Side-chain choices in a minibinder against ribosomal protein uS17

The surface covered by this binder consisted mostly of beta strands, with valine and isoleucine side chains lying among charged and polar ones. It belonged to uS17, a protein of the small ribosomal subunit of Chlamydia trachomatis serovar L2. All structures and effects described here were predicted by a model and remain unverified by experiment.

Target sequence: MASDVRGRRKTKIGVVVSSKMEKTVVVRVERVYSHPQYAKVVRDSSKYYAHNELDVKEGDTVRIQETRPLSKTKRWRVVGRVN

Starting binder, 94 residues: GEVIYPANLYIVFDKNGKIARLEFEYKGEELDIQIAIVLNDDGTVTITILDDDKRITVTADPDDADENGRKTVRIILNDKNVDLIIIFEKEHHH

Predicted structure:
Amino acid sequence: MASDVRGRRKTKIGVVVSSKMEKTVVVRVERVYSHPQYAKVVRDSSKYYAHNELDVKEGDTVRIQETRPLSKTKRWRVVGRVN
Amino acid sequence: GEVIYPANLYIVFDKNGKIARLEFEYKGEELDIQIAIVLNDDGTVTITILDDDKRITVTADPDDADENGRKTVRIILNDKNVDLIIIFEKEHHH
Repeated sequence: MASDVRGRRKTKIGVVVSSKMEKTVVVRVERVYSHPQYAKVVRDSSKYYAHNELDVKEGDTVRIQETRPLSKTKRWRVVGRVN
Repeated sequence: GEVIYPANLYIVFDKNGKIARLEFEYKGEELDIQIAIVLNDDGTVTITILDDDKRITVTADPDDADENGRKTVRIILNDKNVDLIIIFEKEHHH
């Protein structure tokens, strides 16, 4: 209840590009933004390592949420499929 | 009347029917989104957009596009009315 409310956690969506590691998926997040100085749209792609307890596979769209660091590189967890 | 902003999303398919590339055009004010596009087994395309904490999901069938290969869906991005114009194209070399 109230104990589960922490500060706002960041959420991202992306496509699973690797699910071969135990309890870890690699998620590619595509960001699209307009920049006033460039007068054009910019696309940026980043990969995130996320802890996963769900039955997801490569090609699935997932939602990941920022969490306490689980390792040096794993600061995200899968919270659901977006289908 | 409200202002409606066009946004063009080009989805380009290769000769094997897979998504080869994506292009996005938008001339409105500040845009900062995350986008995921998946080709489904039935040939439809599911587009997921995350705008801050707001999630938008659109599934479009290329077979339902008009004679110019376009399908338009009205969505809200950054509190603005946007016509998301989905343009289905086949990759070819010039």

The binder's third strand and the loop before it paired with the target's backbone at E30, V32 and S34, while its second and fourth strands added side-chain contacts. Each round tested a variant against the baseline, the best design up to that point.

Round 1 made L31P in that loop, where the leucine's backbone hydrogen-bonded to target S34. With proline in place, the binder was predicted to bind far more loosely. No reliable bound arrangement emerged. Proline lacks an amide hydrogen and restricts the backbone, so it probably disrupted the pairing.

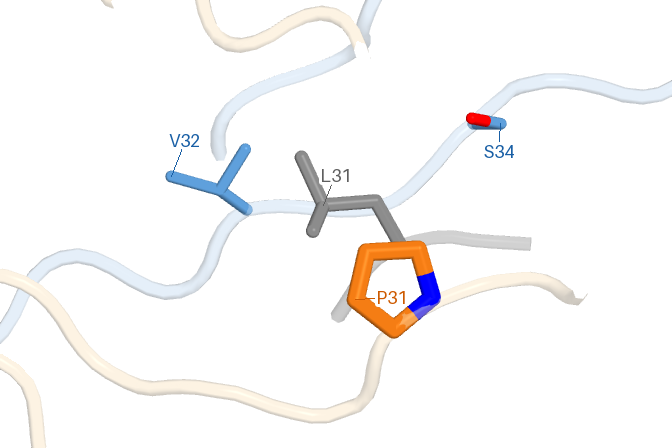
L31P is shown near target V32 and S34, with the old side chain gray, the new one orange and target residues blue. In every panel, a dashed line is a polar contact in that particular model; the description keeps to bonds found in a majority of the models.

Round 2 made A36V in the third strand, where alanine grazed target I13, V15 and T61. The mutation seemed to diminish predicted affinity sharply. The model could not place the binder with confidence, perhaps because a branched side chain had no room there.

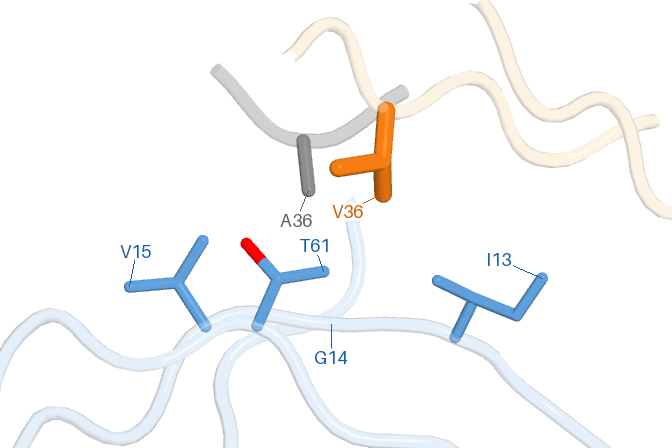
A36V is shown with target I13, G14, V15 and T61.

Round 3 made L50T in the fourth strand, where leucine rested against target K12 and I13. The computed consequence for complex formation was a large loss. Again no dependable complex emerged, and the shorter, more polar threonine may have covered this patch poorly. The starting design remained the baseline.

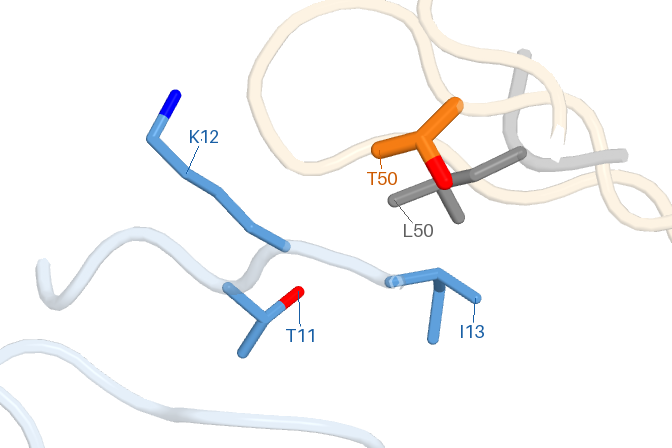
L50T is shown with target T11, K12 and I13.

Round 4 made L31I/R55L. Binder L31 bonded to target S34 through its backbone, and R55, in the fifth strand, lay near the similarly charged target R63. Given this pair, the model expected greatly improved binding. I31 kept the hydrogen bonds, and L55 lightly brushed target I13, R63 and V82. Relief of charge repulsion was a plausible reason, though neither mutation was tested alone. Both entered the baseline.

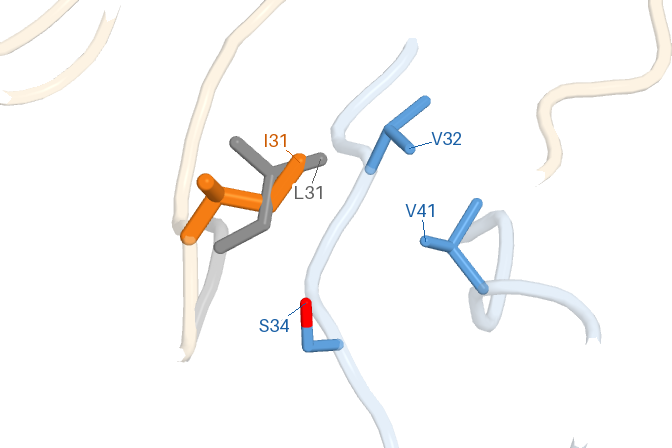
L31I is shown with target V32, S34 and V41.

Round 5 made I31W/I33V. Binder I31 paired with target S34, while I33 both paired with and leaned on target V32. Once these were changed, the modelled binder held the target far more loosely. The backbone bonds survived, but V33 no longer packed against V32. Either that loss or the bulk of tryptophan could have been responsible.

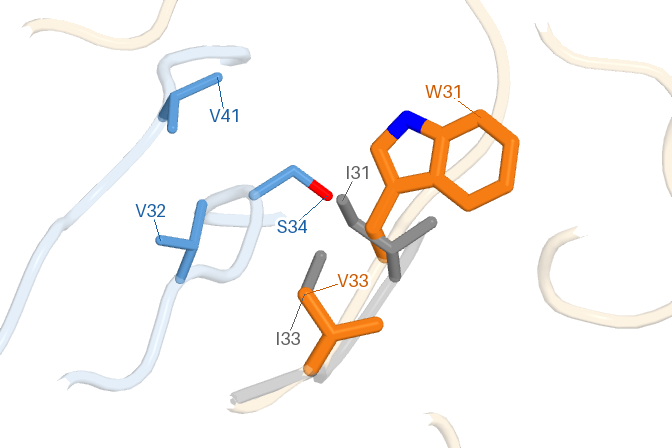
I31W/I33V is shown with target V32, S34 and V41.

Round 6 made D32Y/T46N. Binder D32 formed a salt bridge with target R31 and lay against Y33, whereas binder T46 scarcely reached target N83. The pair appeared to lower computed affinity greatly. Tyrosine still met Y33 but gave up the salt bridge, and N46 stayed marginal. Elsewhere, contacts formed with target P36 and T61, and one with G14 disappeared. The missing charge pair was the likeliest cause, although it was not isolated.

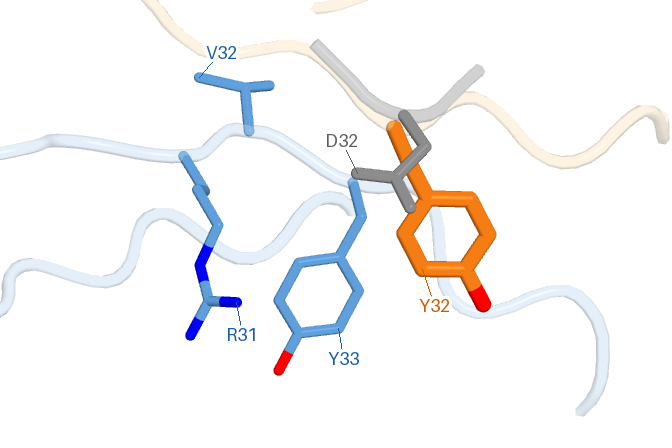
D32Y is shown with target R31, V32 and Y33.

Round 7 made A20V/N78D, at second-strand and loop positions with no lasting target contact. For predicted complex formation, this made essentially no difference. The new residues also stayed clear of the target, which probably explained the result. Neither was kept.

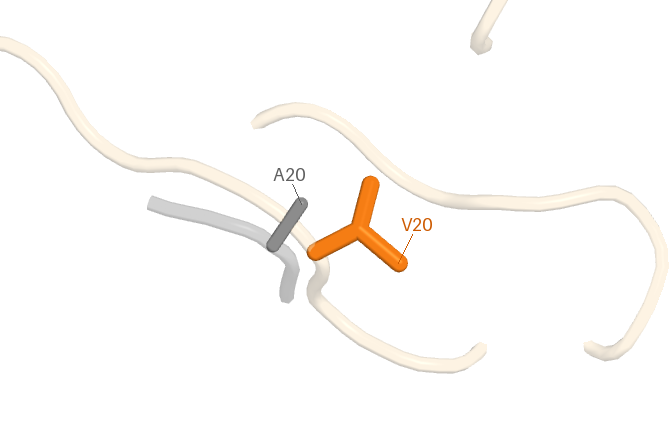
A20V is shown with no target residue near enough to draw.

Round 8 made L22V in the second strand, where leucine lay against target R43 and hydrogen-bonded to it through the backbone. Given valine, the model expected roughly unaltered binding. The hydrogen bond remained, while packing against R43 was lost, as were contacts of binder I35 and A36 with target V32 and G14. These apparently contributed little, and the baseline stood.

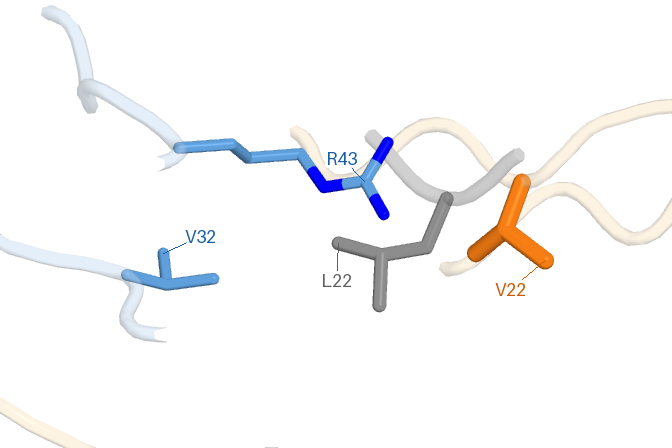
L22V is shown with target V32 and R43.

Round 9 made L22W, replacing the same leucine beside target R43. With tryptophan there, the binder was predicted to bind more tightly. W22 kept both interactions with R43 and also reached target E30 and V32. Its broad ring likely covered the valine and the nonpolar stems of the charged side chains, a span beyond leucine or valine. L22W joined L31I/R55L in the baseline.

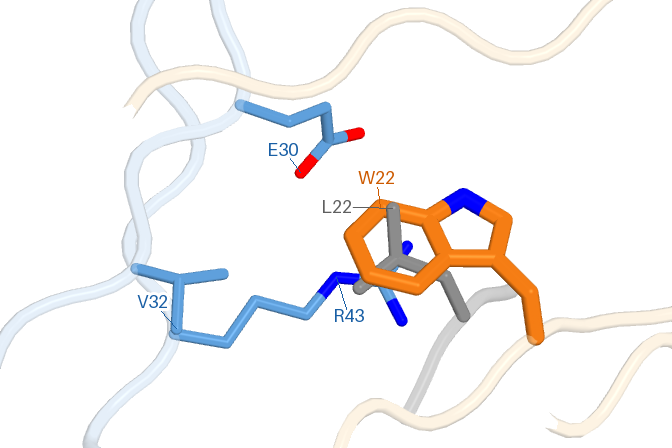
L22W is shown with target E30, V32 and R43.

Round 10 made W22V/T48Y. Binder W22 covered target E30, V32 and R43, and T48, in the fourth strand, touched target I13 and V82. Together the mutations seemed to diminish predicted affinity severely. V22 kept only the backbone bond, while Y48 left I13 and lay on target T61, V82 and N83. Losing the tryptophan probably accounted for some of the drop, but the tyrosine's share was unknown.

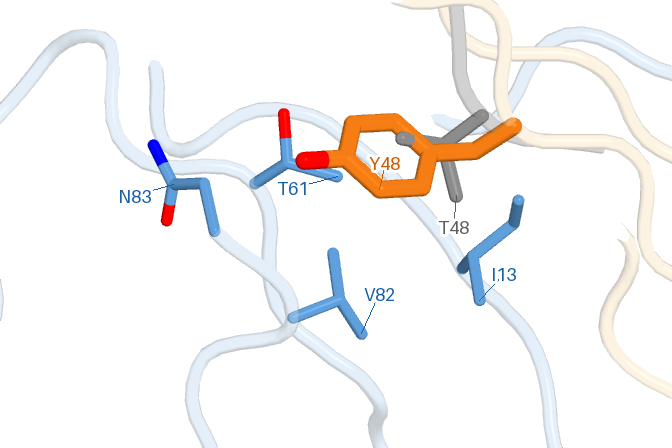
T48Y is shown with target I13, T61, V82 and N83.

Round 11 made L50T/L55Y. In the baseline, L50 spanned target T11, K12 and I13, and L55 skimmed target I13, R63 and V82. The modelled consequence for binding was a loss. T50 retained only I13, while Y55 settled against V82. Reduced coverage at position 50 was a likely cause, consistent with round 3, though Y55 may also have mattered.

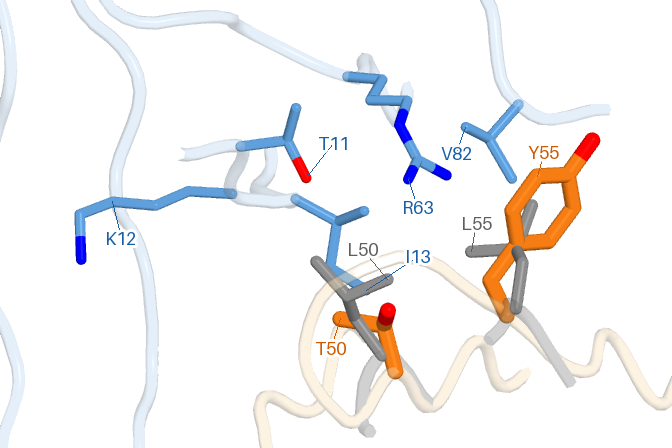
L50T/L55Y is shown with target T11, K12, I13, R63 and V82.

Round 12 made L50I, again changing the leucine over target T11, K12 and I13. Given isoleucine, the model expected diminished binding. Like threonine, it reached only I13. Since isoleucine is as hydrophobic as leucine, shape seemed to matter: both threonine and isoleucine branch at the beta carbon, keeping more of their bulk near the backbone.

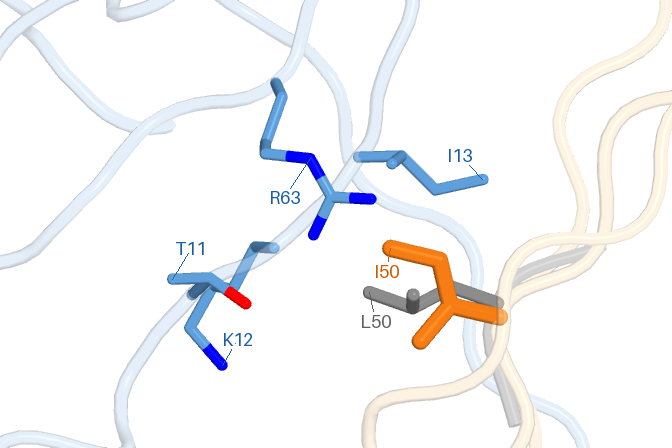
L50I is shown with target T11, K12, I13 and R63.

Round 13 made L50F over the same patch. Once phenylalanine was introduced, the binder was predicted to bind about as before. The ring preserved contact with target T11, K12 and I13, supporting the idea that this position needed reach. Leucine stayed in the baseline.

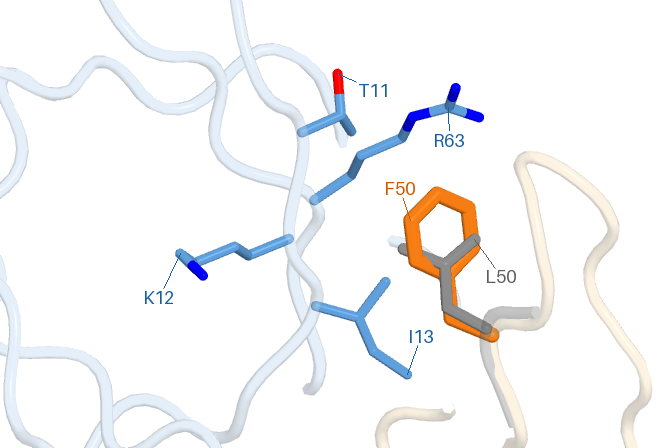
L50F is shown with target T11, K12, I13 and R63.

Round 14 made F24A in the second strand, where phenylalanine sat against target V32. The mutation seemed to leave computed affinity largely intact. Alanine only grazed target K40 and V41, and binder I31, Q34 and I35 each lost some packing, while L55 gained contact with target V82. The contacts did not readily explain this tolerance, and F24 was retained.

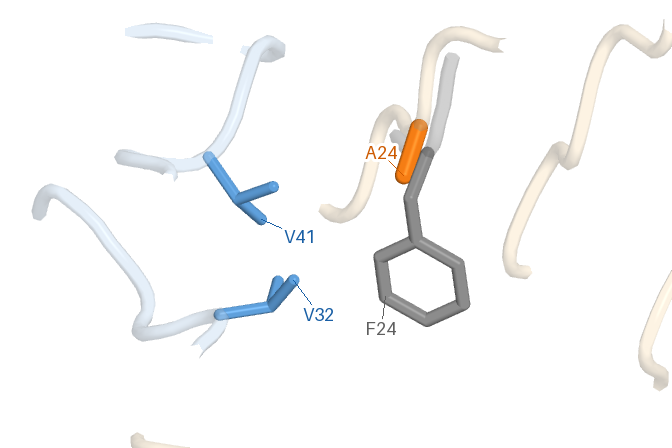
F24A is shown with target V32 and V41.

Round 15 made F24L, exchanging the same ring beside target V32. The predicted effect on complex formation was negligible. Leucine maintained the V32 contact, although the alanine result suggested that it was dispensable. The baseline did not change.

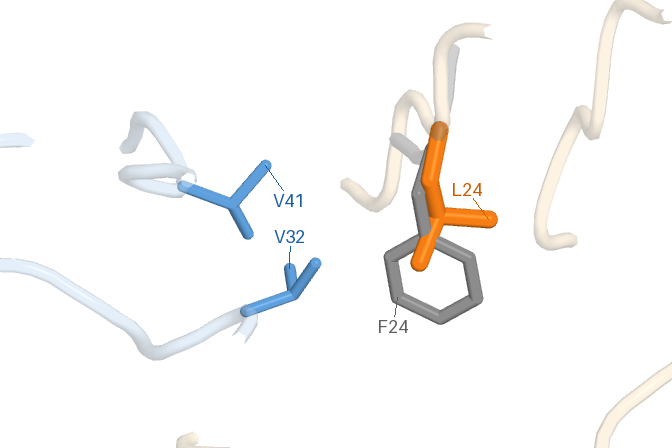
F24L is shown with target V32 and V41.

Round 16 made K27I in a binder loop, where lysine just reached target A39. Given this mutation, the model expected much the same binding. Isoleucine was equally peripheral, so it presumably buried little additional surface. It was not carried forward.

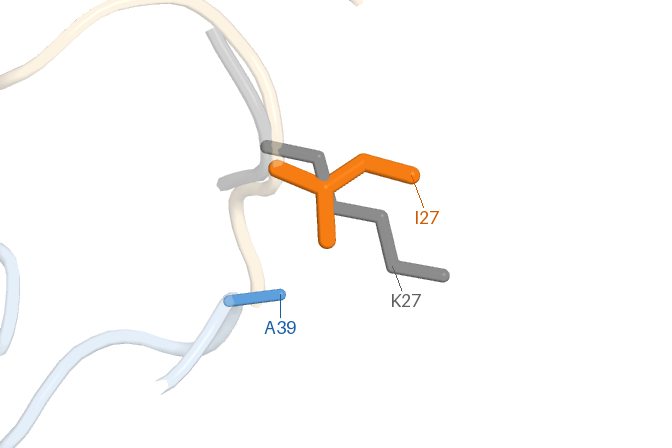
K27I is shown with target A39.

Round 17 made I33W in the third strand, where isoleucine met target V32 through both backbone and side chain. With this variant, the modelled binder held the target about as before. Tryptophan preserved both interactions. Binder I31 gained packing against target Y33, and binder L55 against target I13 and V82, while binder Q34 lost its contact with target R31. The position apparently accepted extra bulk without profiting from it, and I33 stayed.

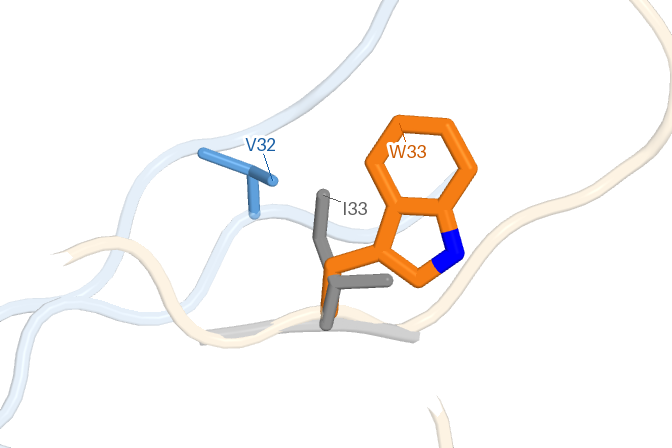
I33W is shown with target V32.

The best design overall was the one from round 9, carrying L22W/L31I/R55L. It was predicted to bind far better than the starting design, and its interface was modelled with confidence.

Final binder: GEVIYPANLYIVFDKNGKIARWEFEYKGEEIDIQIAIVLNDDGTVTITILDDDKLITVTADPDDADENGRKTVRIILNDKNVDLIIIFEKEHHH

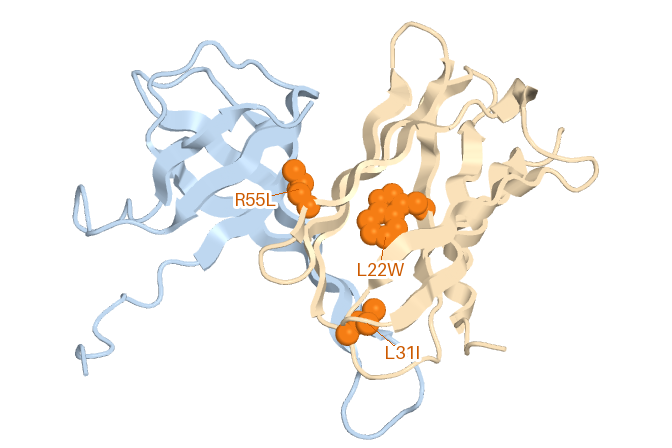
The whole final complex is shown with the target pale blue, the binder pale orange and the side chains that differ from the start as orange spheres.

The predictions favored a binder whose positions 31, 33 and 35 paired with the target's backbone at S34, V32 and E30. Isoleucine served at all three, and tryptophan was tolerated at 33. Between them, an acidic D32 met target R31, while Q34 lay against target K12, V29 and R31 and hydrogen-bonded to the backbone of I13.

Around this pairing, the model preferred tryptophan at binder position 22 to cover target E30, V32 and R43, and leucine or phenylalanine at 50 to span target T11, K12 and I13. The best design also had a small alanine at 36, threonine at 48 against target I13 and V82, and an uncharged residue at 55 near target R63. Binder positions 24 and 27 tolerated the replacements tried. The predictions argued against proline at 31, valine at 36 and beta-branched residues at 50. Less certainly, because the evidence came from paired mutations, they also disfavored tryptophan at 31 together with valine at 33, loss of the acid at 32, and a positive charge at 55.